# A nanobody against a bacterial DUF2283 domain-containing protein

Target, the DUF2283 domain-containing protein: MKVHFDEKLDALYFHLDDSKIVESEEIQPGIIFDFNDQNQVVGIEIIQVRTRIPHANFKKIELEVS

Starting nanobody, numbered sequentially along the chain: QVQLVESGGGLVQPGGSLRLSCAASGFTLRFYTMYWVRQAPGKGPEWLSHMYRSGYDAKYTDSVKGRFTISRDNAKNTLYLQMNSLKPDDTAVYYCVAVHPRFRDLEYWGQGTQVTVSS

Predicted starting complex, target first:
Amino acid sequence: MKVHFDEKLDALYFHLDDSKIVESEEIQPGIIFDFNDQNQVVGIEIIQVRTRIPHANFKKIELEVS
Amino acid sequence: QVQLVESGGGLVQPGGSLRLSCAASGFTLRFYTMYWVRQAPGKGPEWLSHMYRSGYDAKYTDSVKGRFTISRDNAKNTLYLQMNSLKPDDTAVYYCVAVHPRFRDLEYWGQGTQVTVSS
């Protein structure tokens, strides 16, 4: 899984799978799911991140695995 | 088939206004970064303005900021450019361009519409 924050676009992308994107859906304003041809989510994009998470620091990402 | 069709160009006097339209078919416009690009005779393309997929924030080059407004109507699958305070220097062919932000290979161009600001 890859996570990318674009400061100029104020967009956060979660790259979940490498398969080709064939369709997208905006499930809430500014939250977009990208789907492959098997209807699986391969990417999630959140735009206008600073208005949603004003104190976000993408230099400090914690991953917790149980 | 994917298609972008610009319209609304024409002849206008300096200081006048035009609204360009770009109708998209074969794809959902709101999931693409949409651009307006113009090309005057003998000059390279100038990338004027864009809206990132589903975003509300519009970006503009300095030459048109404050005079041009990009917008879109997702229900009509259509992009717009409102052009105010037109100058002879704005004379060009205007193109809309759709670029998929996750597959840069997916770049679609319209045929262009001519805008002429009379001298």

All structures here were predicted, and every statement about binding was computed from them rather than measured.

## CDR3 and CDR1

The first variant was D57V/P101L/R102A, with one replacement in CDR2 and two in CDR3. The starting binder could not be placed reliably, so the old residues had no known contacts. With these replacements, predicted affinity rose, and the variant became the baseline. L101 lay against target D6, L9, Y13 and E45, and A102 against Y13, while V57 found no consistent partner. Nonpolar side chains plausibly suited the patch around L9 and Y13, though no replacement was tested alone.

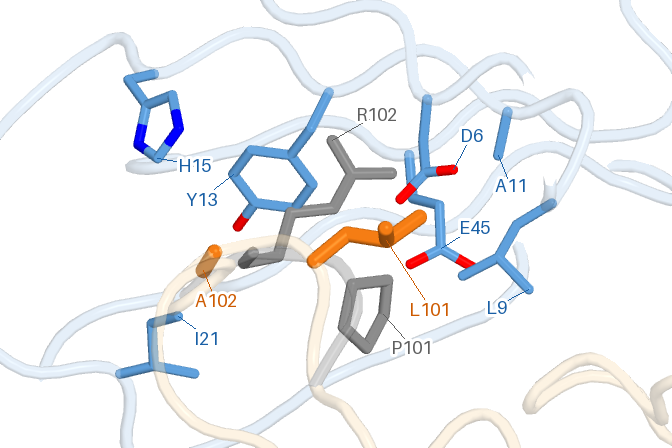
P101L/R102A near target L9 and Y13, with the old binder superposed, old side chains gray, new ones orange and target residues blue. Each close-up shows one of several predicted models, with close polar atoms joined by dashes; the text counts only contacts that most of the models share.

F31R/G55T changed a CDR1 and a CDR2 residue, neither in regular contact with the target. The variant's modelled grip loosened, and the baseline stood. Its position on the target became uncertain, leaving no contacts to explain why.

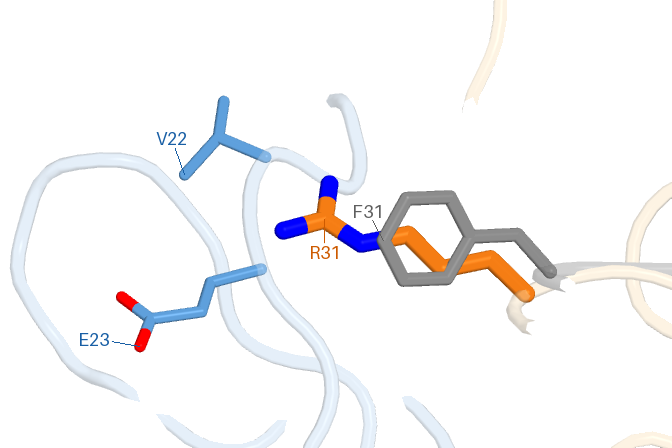
F31R beside target V22 and E23.

Y35W enlarged a CDR1 aromatic that rested on target K8. Predicted binding was level with the baseline, and Y35 was retained. The tryptophan reached both K8 and L9, but binder H50 lost its hydrogen bond to the L9 backbone, so the two changes may have cancelled.

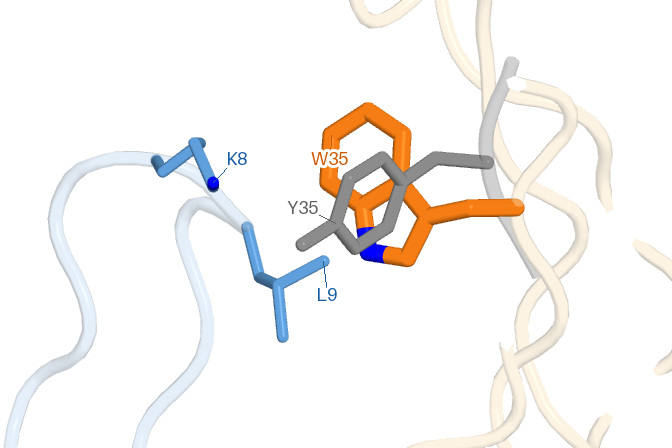
Y35W beside target K8 and L9.

## CDR2 and the neighbouring loops

S54L replaced a CDR2 serine that grazed target E26, I32 and I47. The binder ended up binding worse in the prediction, and the leucine was dropped. No dependable pose emerged; the loop, as it then stood, may have accommodated the extra bulk poorly.

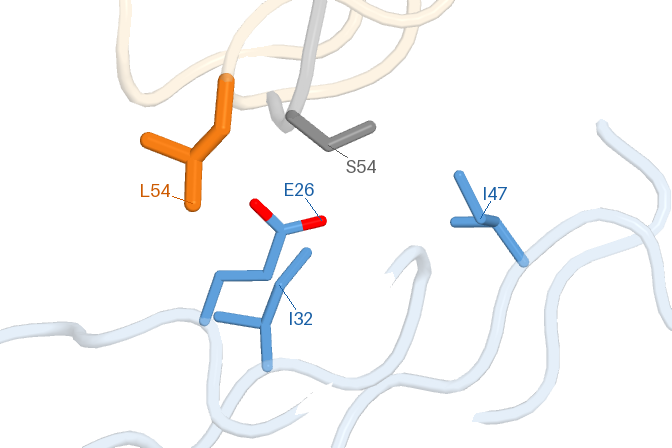
S54L near target E26, I32 and I47.

G55T/A58T put threonines at two CDR2 positions with no lasting target contact. Computed affinity rose, and both were carried forward. T55 settled against target E26 and I32, while T58 stayed off the target. Binder V57 now reached target I47 and binder L101 reached A11, although the H50 bond to the L9 backbone and binder Y56's contact with Q48 were lost. The threonines may have reseated the loop, but their shares could not be separated.

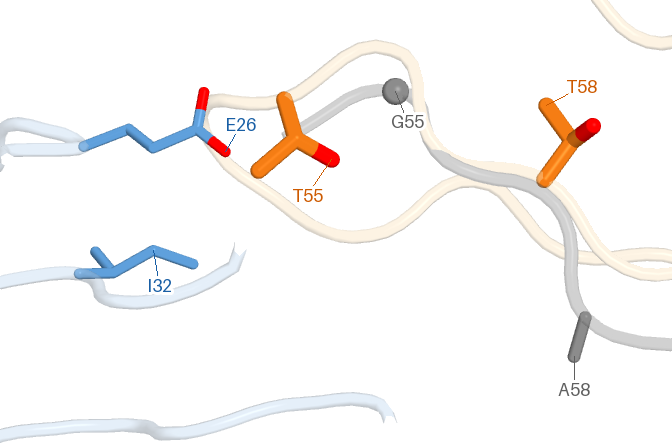
G55T/A58T with target E26 and I32.

R53L removed a CDR2 arginine that formed salt bridges with target D34 and E45, hydrogen-bonded to S24 and leaned on I32. The predicted grip loosened sharply, and R53 stayed. The variant had no reliable placement. Leucine offers neither charge nor side-chain hydrogen bonds, so the two target carboxylates probably lost an important partner.

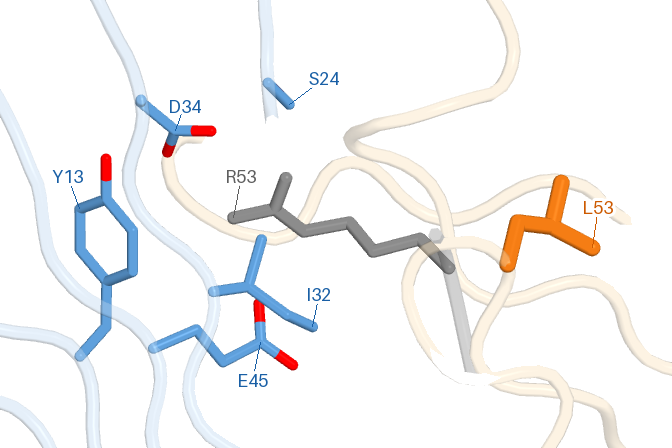
R53L, superposed on the baseline pose, near target S24, I32, D34 and E45.

F31R was then tried alone, with F31 now resting on target S24. Modelled binding showed a gain, and this became the baseline. R31 only brushed target V22 and E23, too little to explain the result, though a positive charge may have suited this acidic stretch. The earlier variant carrying R31 and T55 had lacked T58, which suggested that context mattered.

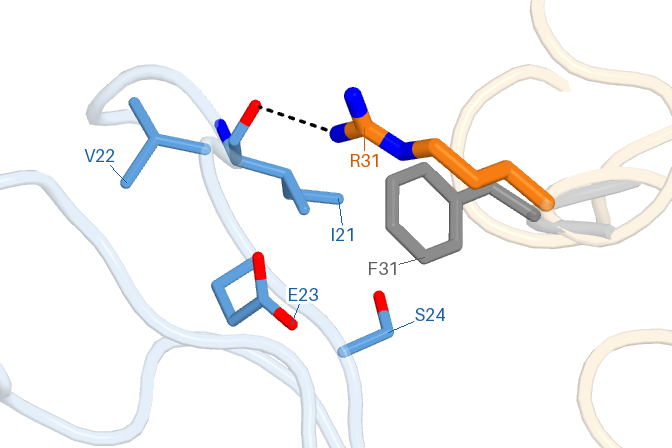
F31R beside target V22, E23 and S24.

R53Y put an aromatic ring in place of the arginine that bridged target D34 and E45 and contacted S24 and I32. The binder was predicted to bind far worse, and the variant was discarded. Again the pose was unresolved. Tyrosine is large and can donate a hydrogen bond, so positive charge was probably what it and leucine both lacked.

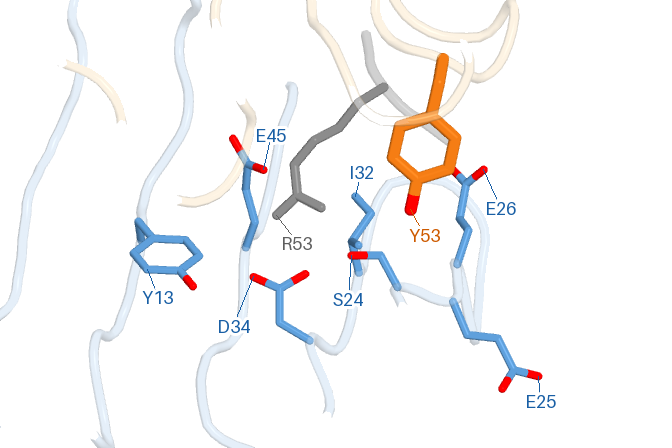
R53Y near target S24, I32, D34 and E45.

R31W/R104H replaced the CDR1 arginine skimming target V22 and E23, and a CDR3 arginine that lay against target H4 and hydrogen-bonded to it. Predicted affinity fell, so both arginines remained. W31 made fuller contact with V22 and E23, while H104 kept touching H4 without the hydrogen bond. Losing positive charge against an acidic target may have outweighed the added packing.

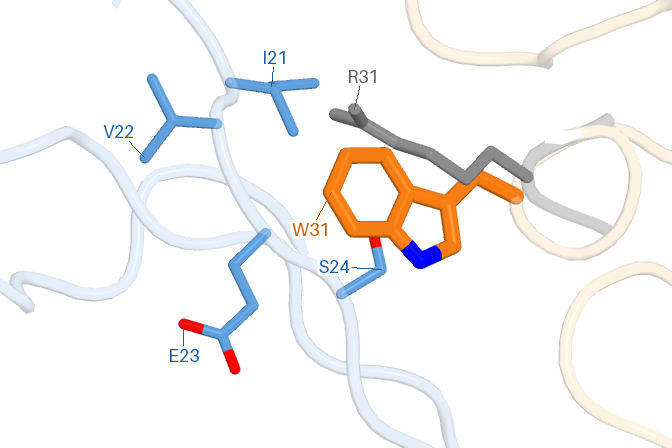
R31W beside target V22 and E23.

Y52S/S54G/R104G shrank three side chains. In CDR2, Y52 had covered target L9 and I47 and hydrogen-bonded to the L9 backbone, and S54 had touched I32; R104 had bonded to target H4. The computed grip loosened greatly, and the baseline was unchanged. S52 scarcely reached I47, G54 grazed E26 and I32, and G104 left the target. Binder T55 and V57 also lost their packing, which new contacts, including a T55 backbone hydrogen bond to target E26, did not offset. Removal of the tyrosine ring was a plausible cause, but was not isolated.

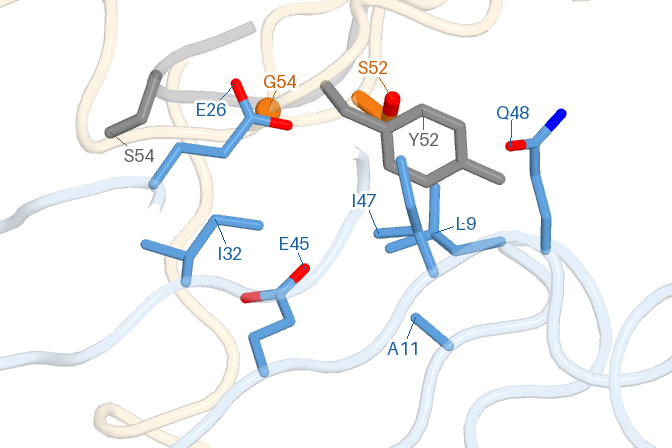
Y52S/S54G near target L9, E26, I32 and I47.

S54L was revisited, with S54 now against target I32. Predicted binding improved on the baseline, and L54 was adopted. It lay along target S24 and E25, and binder H50 regained its bond to the L9 backbone, while T55 lost its packing on E26 and I32. R31, T55 and T58 had arrived since the first attempt and may have positioned the loop to accept a larger side chain.

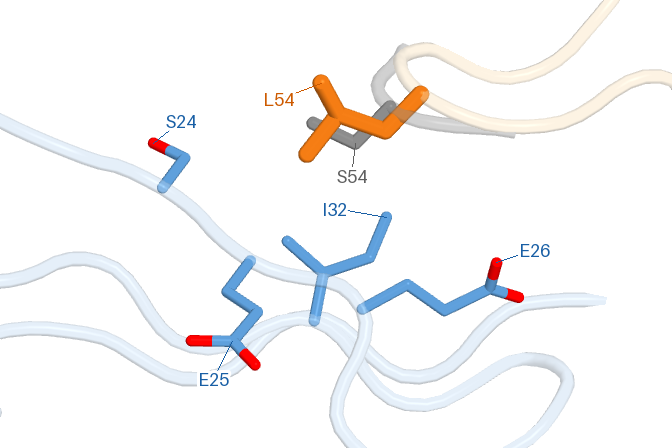
S54L near target S24, E25, E26 and I32.

## Around target K8 and L9

E107Q neutralised a CDR3 glutamate in marginal contact with target K8. The binder ended up with about the same predicted binding, and E107 was kept. Q107 had no persistent partner, suggesting that the glutamate's attraction to the lysine had contributed little.

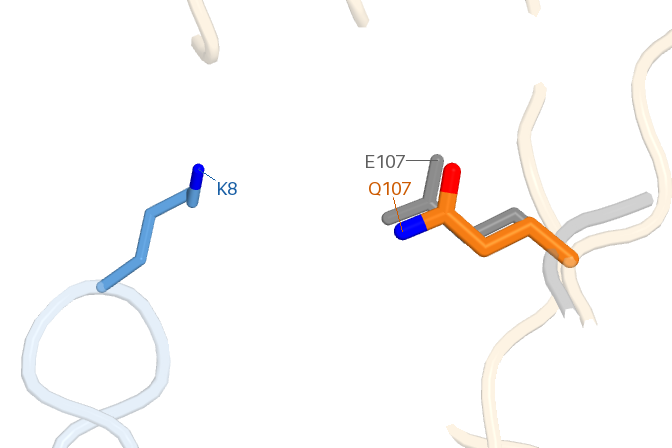
E107Q near target K8.

Y35W was tried again, with Y35 now hydrogen-bonded to target K8. Modelled affinity rose, and W35 joined the baseline. As before, it packed against K8 and L9 while binder H50 lost its backbone hydrogen bond. A broad indole can cover both a lysine's aliphatic stem and a leucine, but the contacts did not explain why it helped only this time.

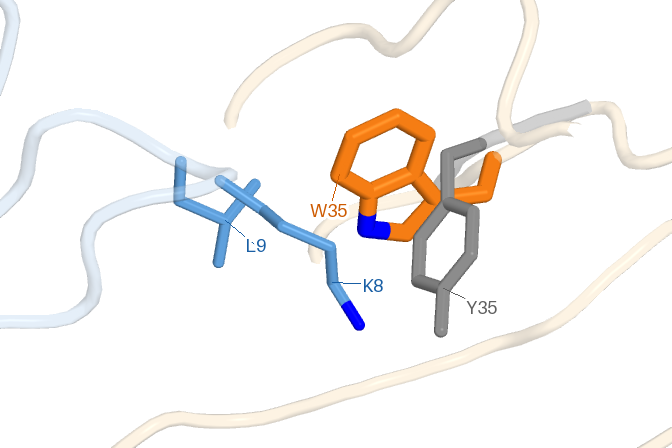
Y35W with target K8 and L9.

H50S/Y52E/R53S rewrote three CDR2 residues. H50 had touched target L9; Y52 had bonded to the L9 backbone and packed against L9, I47 and Q48; and R53 had engaged S24, I32, D34 and E45. The predicted grip loosened drastically, and none was kept. No trustworthy pose remained. Losing R53 might have sufficed, given its single replacements, and E52 also introduced negative charge where a ring had covered nonpolar residues.

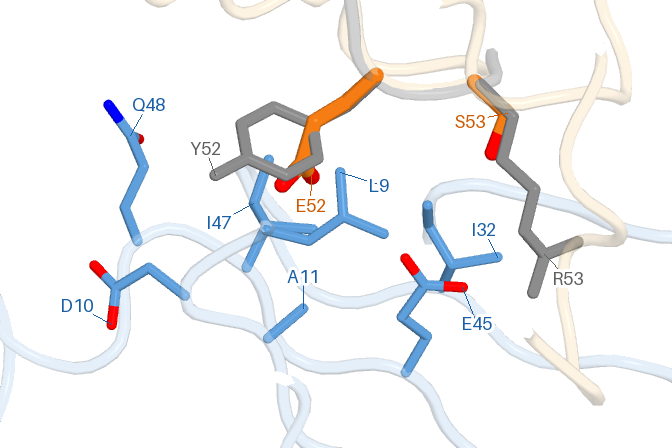
Y52E/R53S, superposed on the baseline pose, near target L9, I32, E45 and I47.

## The contacts with target S24 and H4

L54E placed a charge where leucine lay along target S24 and E25. Computed binding was on a par with the baseline, which kept L54. E54 touched target S24 and I32, and binder R31 gained a hydrogen bond to the S24 backbone. The position apparently did not require a hydrophobic side chain.

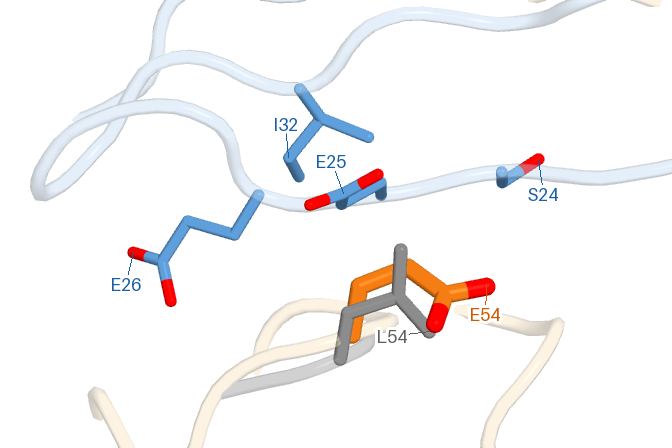
L54E near target S24, E25 and I32.

R104L exchanged the CDR3 arginine that packed against and hydrogen-bonded to target H4. The binder was expected to bind about as well as before, and R104 stayed. Leucine preserved the packing without the bond, which therefore seemed dispensable.

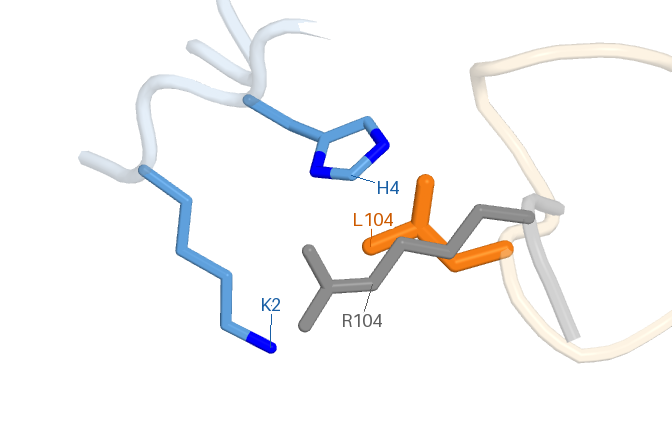
R104L near target K2 and H4.

R104P replaced the same H4-bound arginine with a compact, rigid residue. Predicted affinity stayed where it was, as did the baseline. Proline also rested against target H4. This tolerance suggested that the earlier losses involving position 104 owed more to the accompanying replacements, although histidine and glycine were never tested alone.

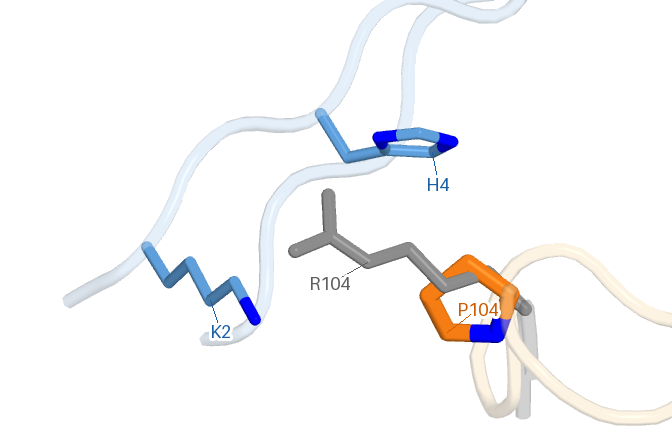
R104P near target K2 and H4.

## What the target wants from a binder

The best design carried F31R/Y35W/S54L/G55T/D57V/A58T/P101L/R102A. It had a confidently modelled interface and was predicted to bind far better than the start.

Final sequence: QVQLVESGGGLVQPGGSLRLSCAASGFTLRRYTMWWVRQAPGKGPEWLSHMYRLTYVTKYTDSVKGRFTISRDNAKNTLYLQMNSLKPDDTAVYYCVAVHLAFRDLEYWGQGTQVTVSS

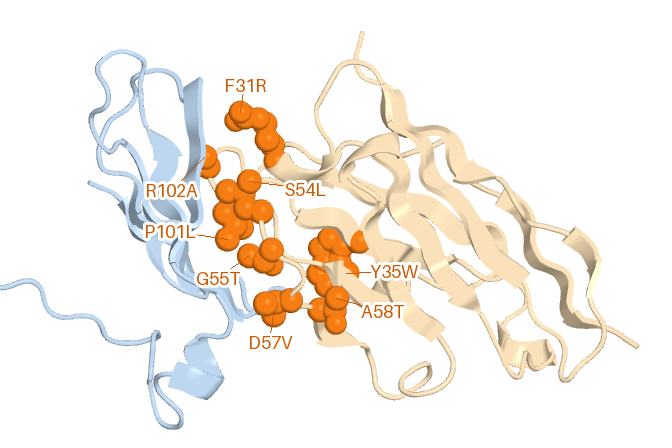
The final complex, with the target pale blue, the binder pale orange and side chains that differ from the start as orange spheres.

The predictions favoured, most clearly, an arginine at binder position 53, bridging target D34 and E45. They also favoured arginine at 31, which formed a salt bridge with target E23 in the final model.

Beside these charges, they favoured aromatic and nonpolar cover around target L9. Binder W35 spanned K8 and L9, supported by framework W47 on K8 and by T33 and H50 on L9. Binder Y52 joined packing on L9, I47 and Q48 to a hydrogen bond with the L9 backbone. In CDR3, L101 and the small A102 covered target Y13, and F103 met I21. The threonines at 55 and 58 helped as a pair.

Binder positions 54, 104 and 107 were more forgiving, accepting leucine or glutamate at 54 in the later baseline, arginine, leucine or proline at 104, and glutamate or glutamine at 107. The changes to avoid were removing the charge at 53 and, on the evidence of combined variants only, giving up the ring at 52 or the arginine at 31. Because F31R, Y35W and S54L helped only in later baselines, the predictions also favoured retesting a replacement once its surroundings had changed.